# Recognizing a VOC family protein with a helical minibinder

The site on this VOC family protein from Chloroflexota poses a mixed chemical problem. Its strands present nonpolar side chains beside a cluster of carboxylates, and a neighboring loop carries a tryptophan. A binder must cover the greasy surfaces without leaving the nearby charges short of water or partners.

Target sequence: MTIENRNAQTIGVSMEGLTLRVADVERSLAFYKMIPGVEEIVHRPGEFALLSVGKGLVGLLKYGATHVEFGTSDVDGLYQHLQEVGFPVEGAPSQKPWGEYTFTVHDPDGHVLEFDDSHGV

Starting binder, with 69 residues and two helices at the interface: SEEEEELIEKREEYIDAFNLRIMRYVRFSRSGDLKSAAKAIKALAILENLIDLLEEAIEELEEEDEDDQ

Folding the sequences together gives this model.
Amino acid sequence: MTIENRNAQTIGVSMEGLTLRVADVERSLAFYKMIPGVEEIVHRPGEFALLSVGKGLVGLLKYGATHVEFGTSDVDGLYQHLQEVGFPVEGAPSQKPWGEYTFTVHDPDGHVLEFDDSHGV
Amino acid sequence: SEEEEELIEKREEYIDAFNLRIMRYVRFSRSGDLKSAAKAIKALAILENLIDLLEEAIEELEEEDEDDQ
Repeated sequence: MTIENRNAQTIGVSMEGLTLRVADVERSLAFYKMIPGVEEIVHRPGEFALLSVGKGLVGLLKYGATHVEFGTSDVDGLYQHLQEVGFPVEGAPSQKPWGEYTFTVHDPDGHVLEFDDSHGV
Repeated sequence: SEEEEELIEKREEYIDAFNLRIMRYVRFSRSGDLKSAAKAIKALAILENLIDLLEEAIEELEEEDEDDQ
């Protein structure tokens, strides 16, 4: 079987967010704020914090898993392409109760990768 | 109880989704994509309502357990 990757160059994927699972949000927040230029944007005590470093954003999350968010304008096309090249997809794209169309997978270390319609949010 | 545990797990799922949409809102607001920022705000509002409903259901189950004492 010839491997053909014709759609990879036409399906844009961008990394849009990184949220680190941490054991203690306030401890991690204090640690990162020692770095010059790090600003606290949001703080939900015990659950979540959002940090800014220049143009970069990093989330800190107590519950759940480390989460990487990817955006694409063609969620269905991306999912189908990943299936065709043998990527281990899990559940098909679905409409979420909050109005987004996404699919997720777990990487080999249990990190969550979410692929969503960044142009149709 | 199994019912209470399922509600708690779903609440945690929606809180995760809520926190991730906070990041989306901030990103789109800073980039000037106000249409996407507005969509993120709508998602946050929906998730807040879902979380509130789950919290009320959990509290009702906890109150029933206390009344059985």

All structures and binding effects here come from computation, not experiment. Each variant is compared with the parent, the best design up to that point, and every edit is in the binder.

## The strand face and its acidic edge

With Ile22Lys in place, predicted binding is far weaker than for the parent. Ile22, in the first helix, rests against the target's Val42 and Phe48, whereas the lysine variant cannot be placed on the target with confidence. Burying a charge among nonpolar groups is the likely cost, and isoleucine stays.

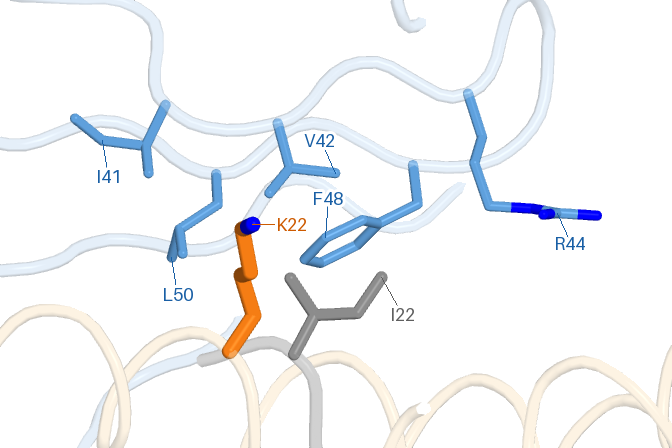
Ile22Lys near the target's Val42 and Phe48, with the old side chain gray, the new one orange and target residues blue. Throughout, dashed lines are the polar contacts of just the one model drawn; the text counts only contacts that most of the models share.

Arg27His is expected to improve binding. Further along the first helix, arginine forms a salt bridge and a backbone hydrogen bond with the target's Glu16; histidine simply lies against that residue. The binder's Leu20 and Met23 meanwhile gain contact with the target's Glu69, so better seating of the helix may outweigh the lost ion pair. This variant becomes the parent.

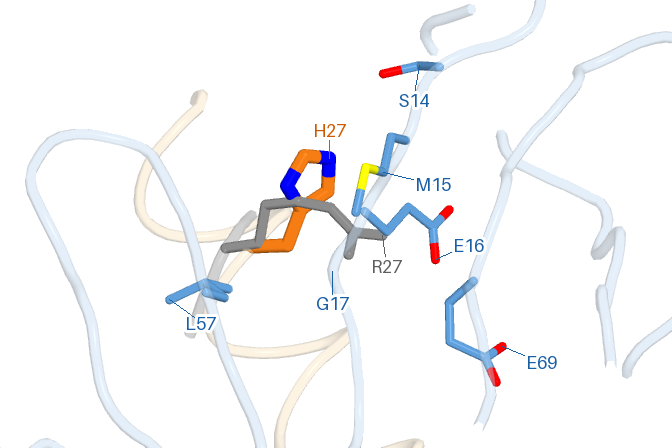
Arg27His beside the target's Met15, Glu16 and Gly17.

The model says Arg24Tyr and Leu50Trp together weaken the interface. In the first helix, tyrosine trades salt bridges to the target's Glu16, Glu100 and Asp116 for hydrogen bonds to Glu69 and Asp116. In the second, tryptophan presses on the target's Pro97, which leucine only grazes. Removing a cation from the acidic cluster is a plausible cause, though the edits are not separated. Both are dropped.

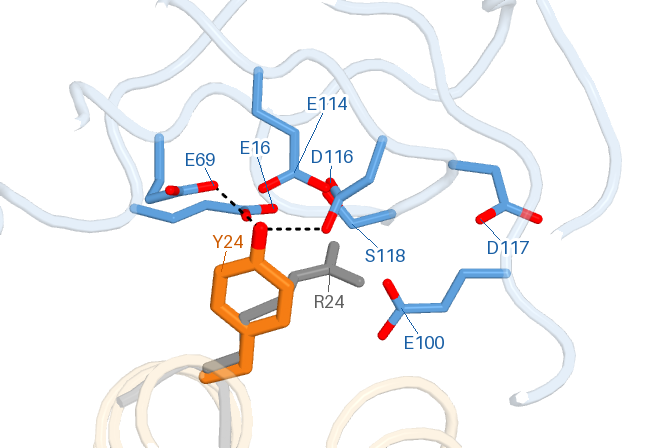
Arg24Tyr among the target's Glu16, Glu69, Glu100 and Asp116.

## The margins of the interface

The Phe28Leu variant is predicted to bind about as tightly as the parent. The first-helix phenylalanine leans on the target's Glu16 and Ser118, which leucine scarcely reaches, while the binder's Ile15 and Asp16 pick up the target's Tyr63. The ring appears dispensable, but the parent is retained.

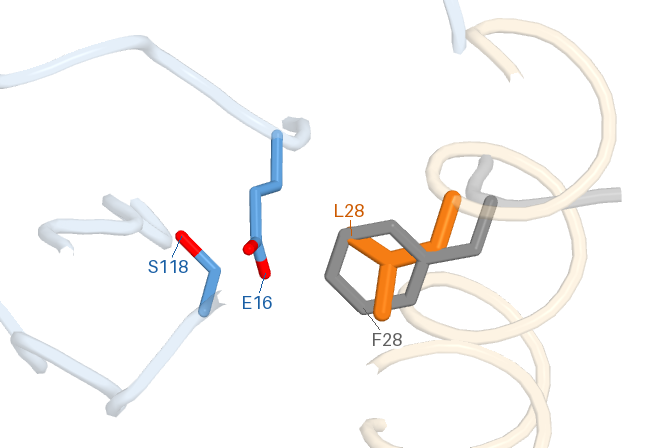
Phe28Leu next to the target's Glu16 and Ser118.

With Tyr14Met, Asp16Glu and Leu50Lys in place, computed binding is about the same. In the first helix, methionine preserves tyrosine's contact with the target's Trp98, and the longer glutamate extends beyond the target's Leu61 to Gly64, His67 and the backbone of Ala65. The second-helix lysine reaches the target's Pro97. These additions bring no net gain and are not kept.

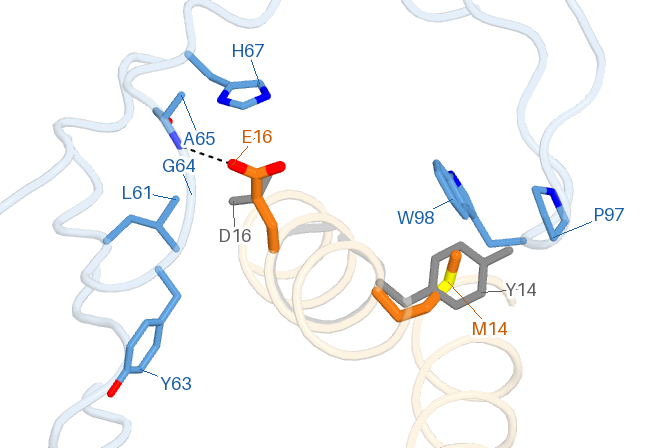
Asp16Glu and Tyr14Met, with the target's Leu61, His67 and Trp98.

His27Asp, Lys39Arg and Ile46Val are together expected to weaken binding greatly. The contacts do little to explain this: position 27 still touches the target's Glu16, and in the second helix arginine keeps the salt bridge to the target's Asp117 and adds His119, while valine still meets Trp98. Repulsion between the new aspartate and Glu16 is one possibility. The parent stands.

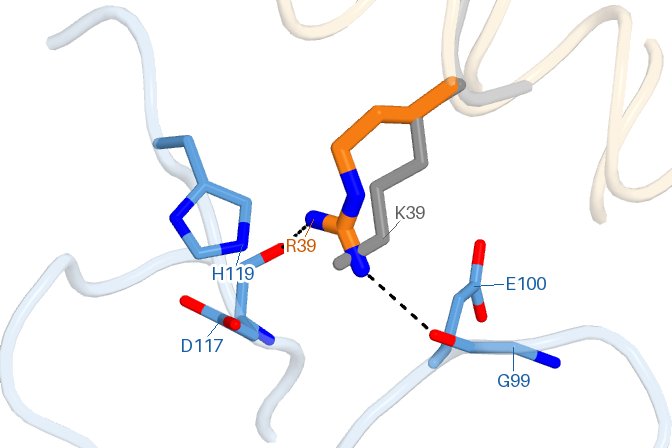
Lys39Arg near the target's Asp117 and His119.

The model says Phe18His and Phe28His leave the interface about as strong as before. Both first-helix rings exchange packing for a hydrogen bond, position 18 with the target's Arg44 and position 28 with its Glu16. Since both partners are charged, a polar ring seems a reasonable substitute, but neither edit is carried forward.

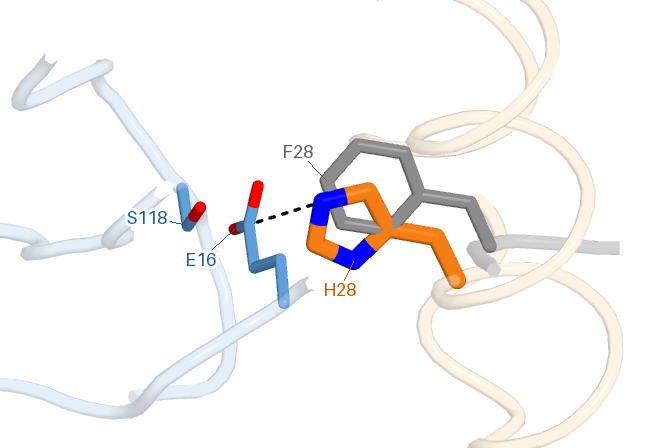
Phe28His beside the target's Glu16 and Ser118.

## The tryptophan loop and the central strands

The variant carrying Asn19Ser, Ala43Phe and Ile46Ala is predicted to bind more tightly than the parent. In the first helix, serine keeps the target's Phe48 but gives up asparagine's contact with Leu61 and hydrogen bond to Arg44. In the second, phenylalanine spreads from the target's Trp98 onto Gly99 and Glu100, while the new alanine still touches Trp98. The binder's Arg11 also pairs with the target's Glu47, though close to the like-charged Arg44. Broader coverage around the tryptophan may help, but credit cannot be divided here. All three edits are kept.

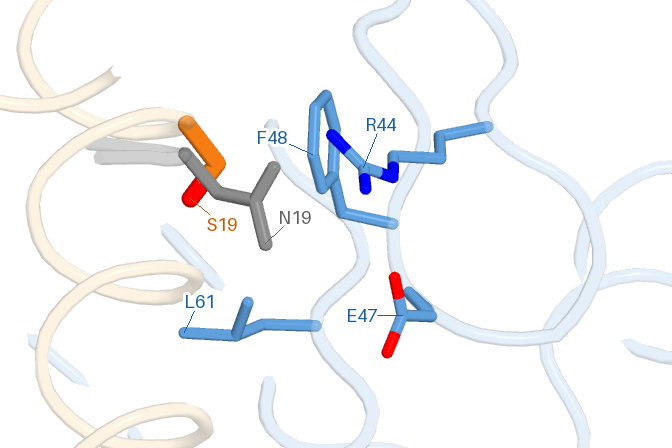
Asn19Ser with the target's Arg44, Glu47, Phe48 and Leu61.

With Asp16Gly and Arg24Lys in place, both in the first helix, predicted binding is stronger. Glycine all but abandons the target's Leu61. Lysine retains salt bridges to the target's Glu16 and Asp116, exchanges Glu100 for Glu69, and loses arginine's hydrogen bond to the Asp117 backbone. A compact ammonium group may fit these carboxylates better, or shedding an acid may favor approach to an acidic site. The pair enters the parent.

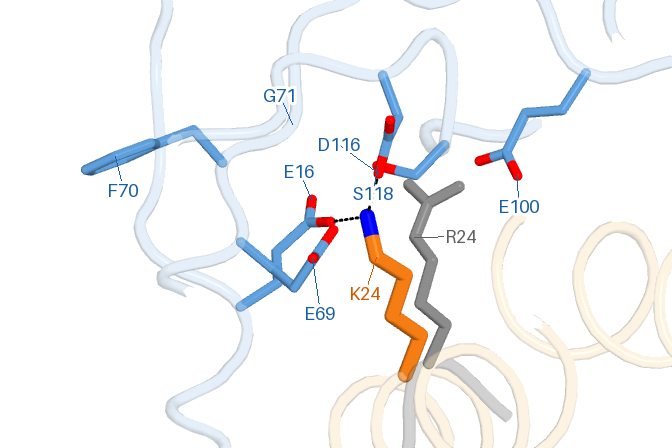
Arg24Lys among the target's Glu16, Glu69, Glu100 and Asp116.

Met23Phe and Ser36Asn are expected to improve binding. The first-helix phenylalanine keeps methionine's contacts with the target's Gly17, Leu50 and Leu57, loses Leu18 and adds Val58 and Gly59. Glycines leave a strand's surface open, which plausibly suits a flat ring. In the second helix, asparagine adds the target's Ser118 and moves a backbone hydrogen bond from Gly120 to His119. The binder's Lys24 also switches from the target's Glu69 to Glu100. Both edits are adopted.

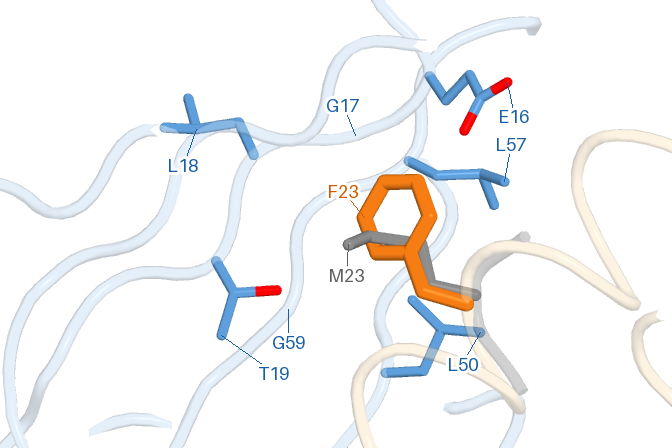
Met23Phe over the target's Gly17, Leu50, Leu57 and Gly59.

## An outlying ion pair and the nonpolar floor

The model says Glu55His greatly weakens the interface. This second-helix glutamate forms a salt bridge with the target's Arg44, and with histidine no reliable bound arrangement emerges. A mostly neutral ring cannot replace a carboxylate, so the ion pair may help position the binder. Glutamate stays.

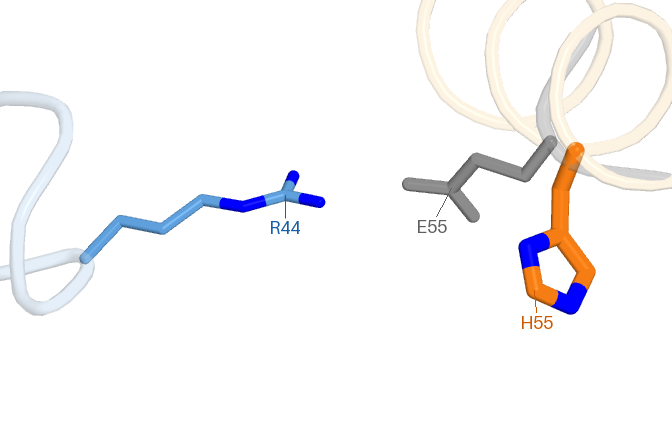
Glu55His, overlaid on the parent's pose, near the target's Arg44.

The Leu20Asn and Phe23Lys variant is predicted to bind less tightly than the parent. Asparagine hydrogen-bonds to the target's Thr19, His67 and Glu69, against which leucine packs. Lysine, one turn along the first helix, bonds to the target's Leu18 backbone, Thr19 and Glu69, but uncovers Gly17, Val58 and Gly59. The new polar bonds probably fail to repay the loss of hydration and nonpolar packing. Neither edit is kept.

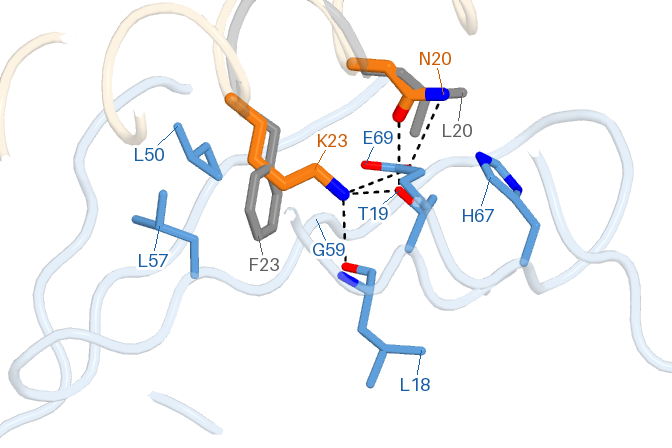
Phe23Lys and Leu20Asn with the target's Leu18, Thr19, His67 and Glu69.

With Glu12Thr, Phe23Leu and Lys39Ala in place, computed binding is far weaker. In the parent, the first helix's Glu12 touches the target's Tyr63 and its Phe23 covers the strands, while the second helix's Lys39 pairs with the target's Asp117. The variant has no dependable modelled placement, so the loss cannot be traced to one edit. All are discarded.

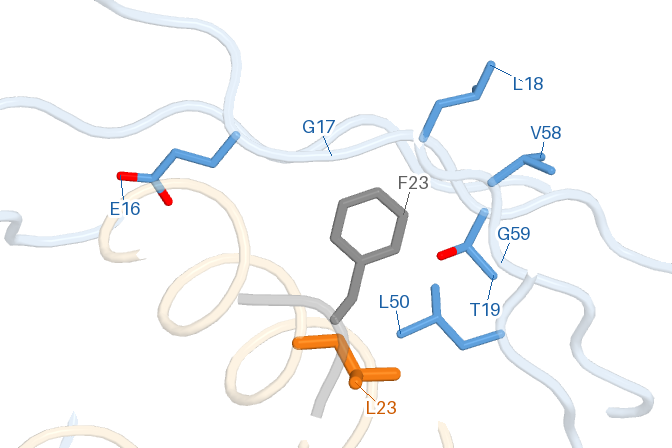
Phe23Leu, overlaid on the parent's pose, above the target's Gly17, Leu50 and Gly59.

## Around the target's Pro97 and Trp98

Leu50Val is expected to weaken binding greatly. In this parent, the second-helix leucine contacts the target's Pro97 and Trp98; valine makes no lasting contact, and the binder's Ile15 and Leu20 lose packing too. Reach seems to matter, since the longer lysine and tryptophan tried earlier both touch Pro97. Leucine remains.

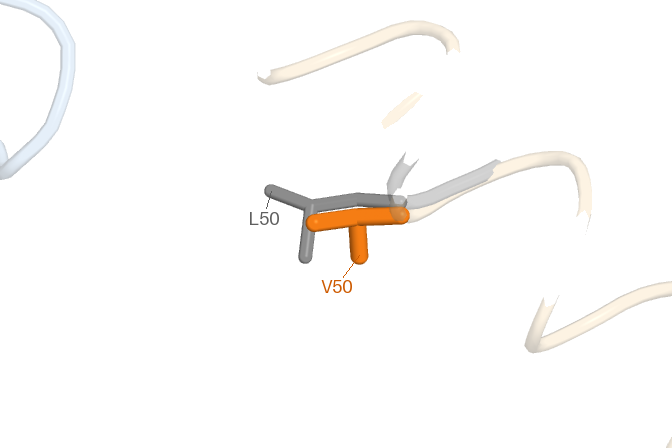
Leu50Val, with the parent laid onto the new pose and no target residue near enough to draw.

The model says Leu20Tyr, Phe43Tyr and Leu47Tyr greatly weaken the interface. The binder shifts, and position 20 in the first helix leaves the target's Thr19, His67 and Glu69 for Trp98, Glu100 and Val121. In the second helix, position 43 loses its hold on the target, while position 47 stays on the target's Trp98. Extra bulk and hydroxyl groups may be hard to accommodate together. The parent is unchanged.

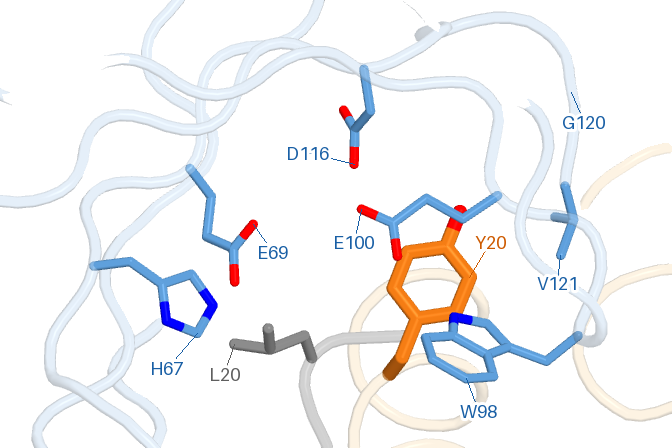
Leu20Tyr with the target's His67, Glu69, Trp98, Glu100 and Val121.

The Ala17Phe and Lys24Arg variant is predicted to bind far less tightly. In the parent's first helix, alanine sits against the target's Trp98 and lysine bridges its Glu100 and Asp116; the variant's position is uncertain. Earlier parents accommodate arginine, so crowding by phenylalanine is the likelier, though unproven, cause. Both edits are dropped.

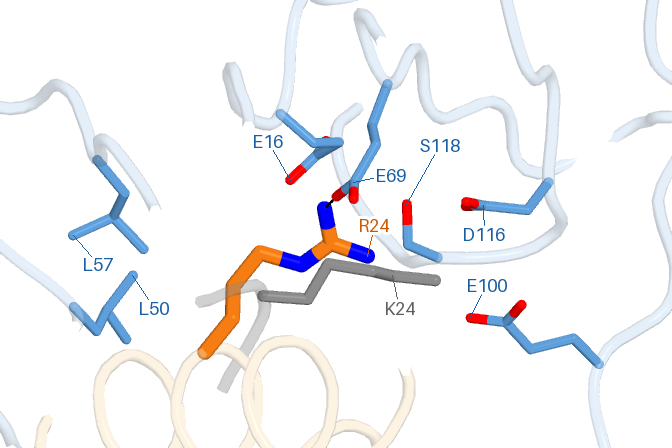
Lys24Arg near the target's Glu16, Glu100 and Asp116.

With Phe43Ala in place, predicted binding is weaker. This second-helix reversion keeps contact with the target's Trp98 but loses Gly99 and Glu100, and the binder's Lys39 loses its salt bridge to the target's Asp117. Made alone, the edit indicates that the ring contributes in this parent, and phenylalanine is retained.

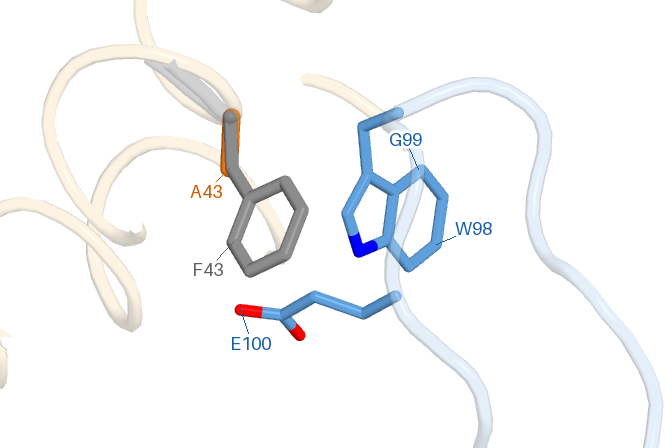
Phe43Ala beside the target's Trp98, Gly99 and Glu100.

## What the site asks of a binder

The best design combines Asp16Gly, Asn19Ser, Met23Phe, Arg24Lys, Arg27His, Ser36Asn, Ala43Phe and Ile46Ala. It is predicted to bind far better than the starting binder, with a confidently modelled interface.

Final sequence: SEEEEELIEKREEYIGAFSLRIFKYVHFSRSGDLKNAAKAIKFLAALENLIDLLEEAIEELEEEDEDDQ

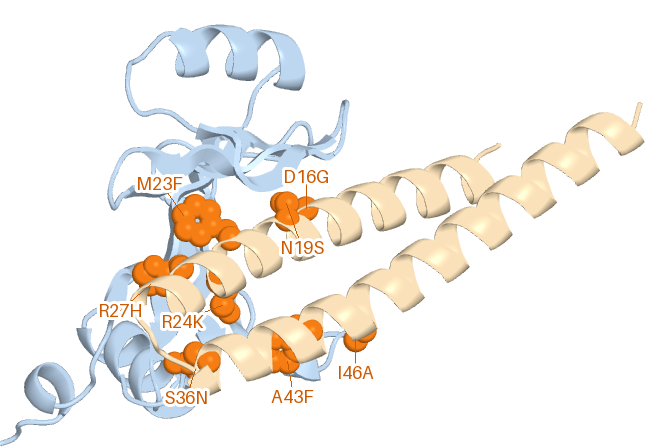
The final complex, with the target pale blue, the binder pale orange and side chains changed from the start as orange spheres.

The predictions favor nonpolar side chains over the target's strands, supplied by the binder's Leu20, Ile22, Phe23 and Val26. Around the target's Pro97 and Trp98, they favor phenylalanine at binder position 43, leucine's reach at 50 and probably a small residue at 17.

The favored charges are complementary: the binder's Arg21 and Lys24 face the acidic cluster, Lys39 meets the target's Asp117, and Glu55 meets its Arg44. Histidine is preferred to arginine at binder position 27, while 28, and apparently 18, tolerate change.

The clearest things to avoid are lysine at 22, shorter side chains at 43 or 50, and loss of the acid at 55. Combined edits also argue, less directly, against polar residues at 20 and 23, an acid at 27 and several added tyrosines. Here, extra hydrogen bonds are no assured substitute for nonpolar fit.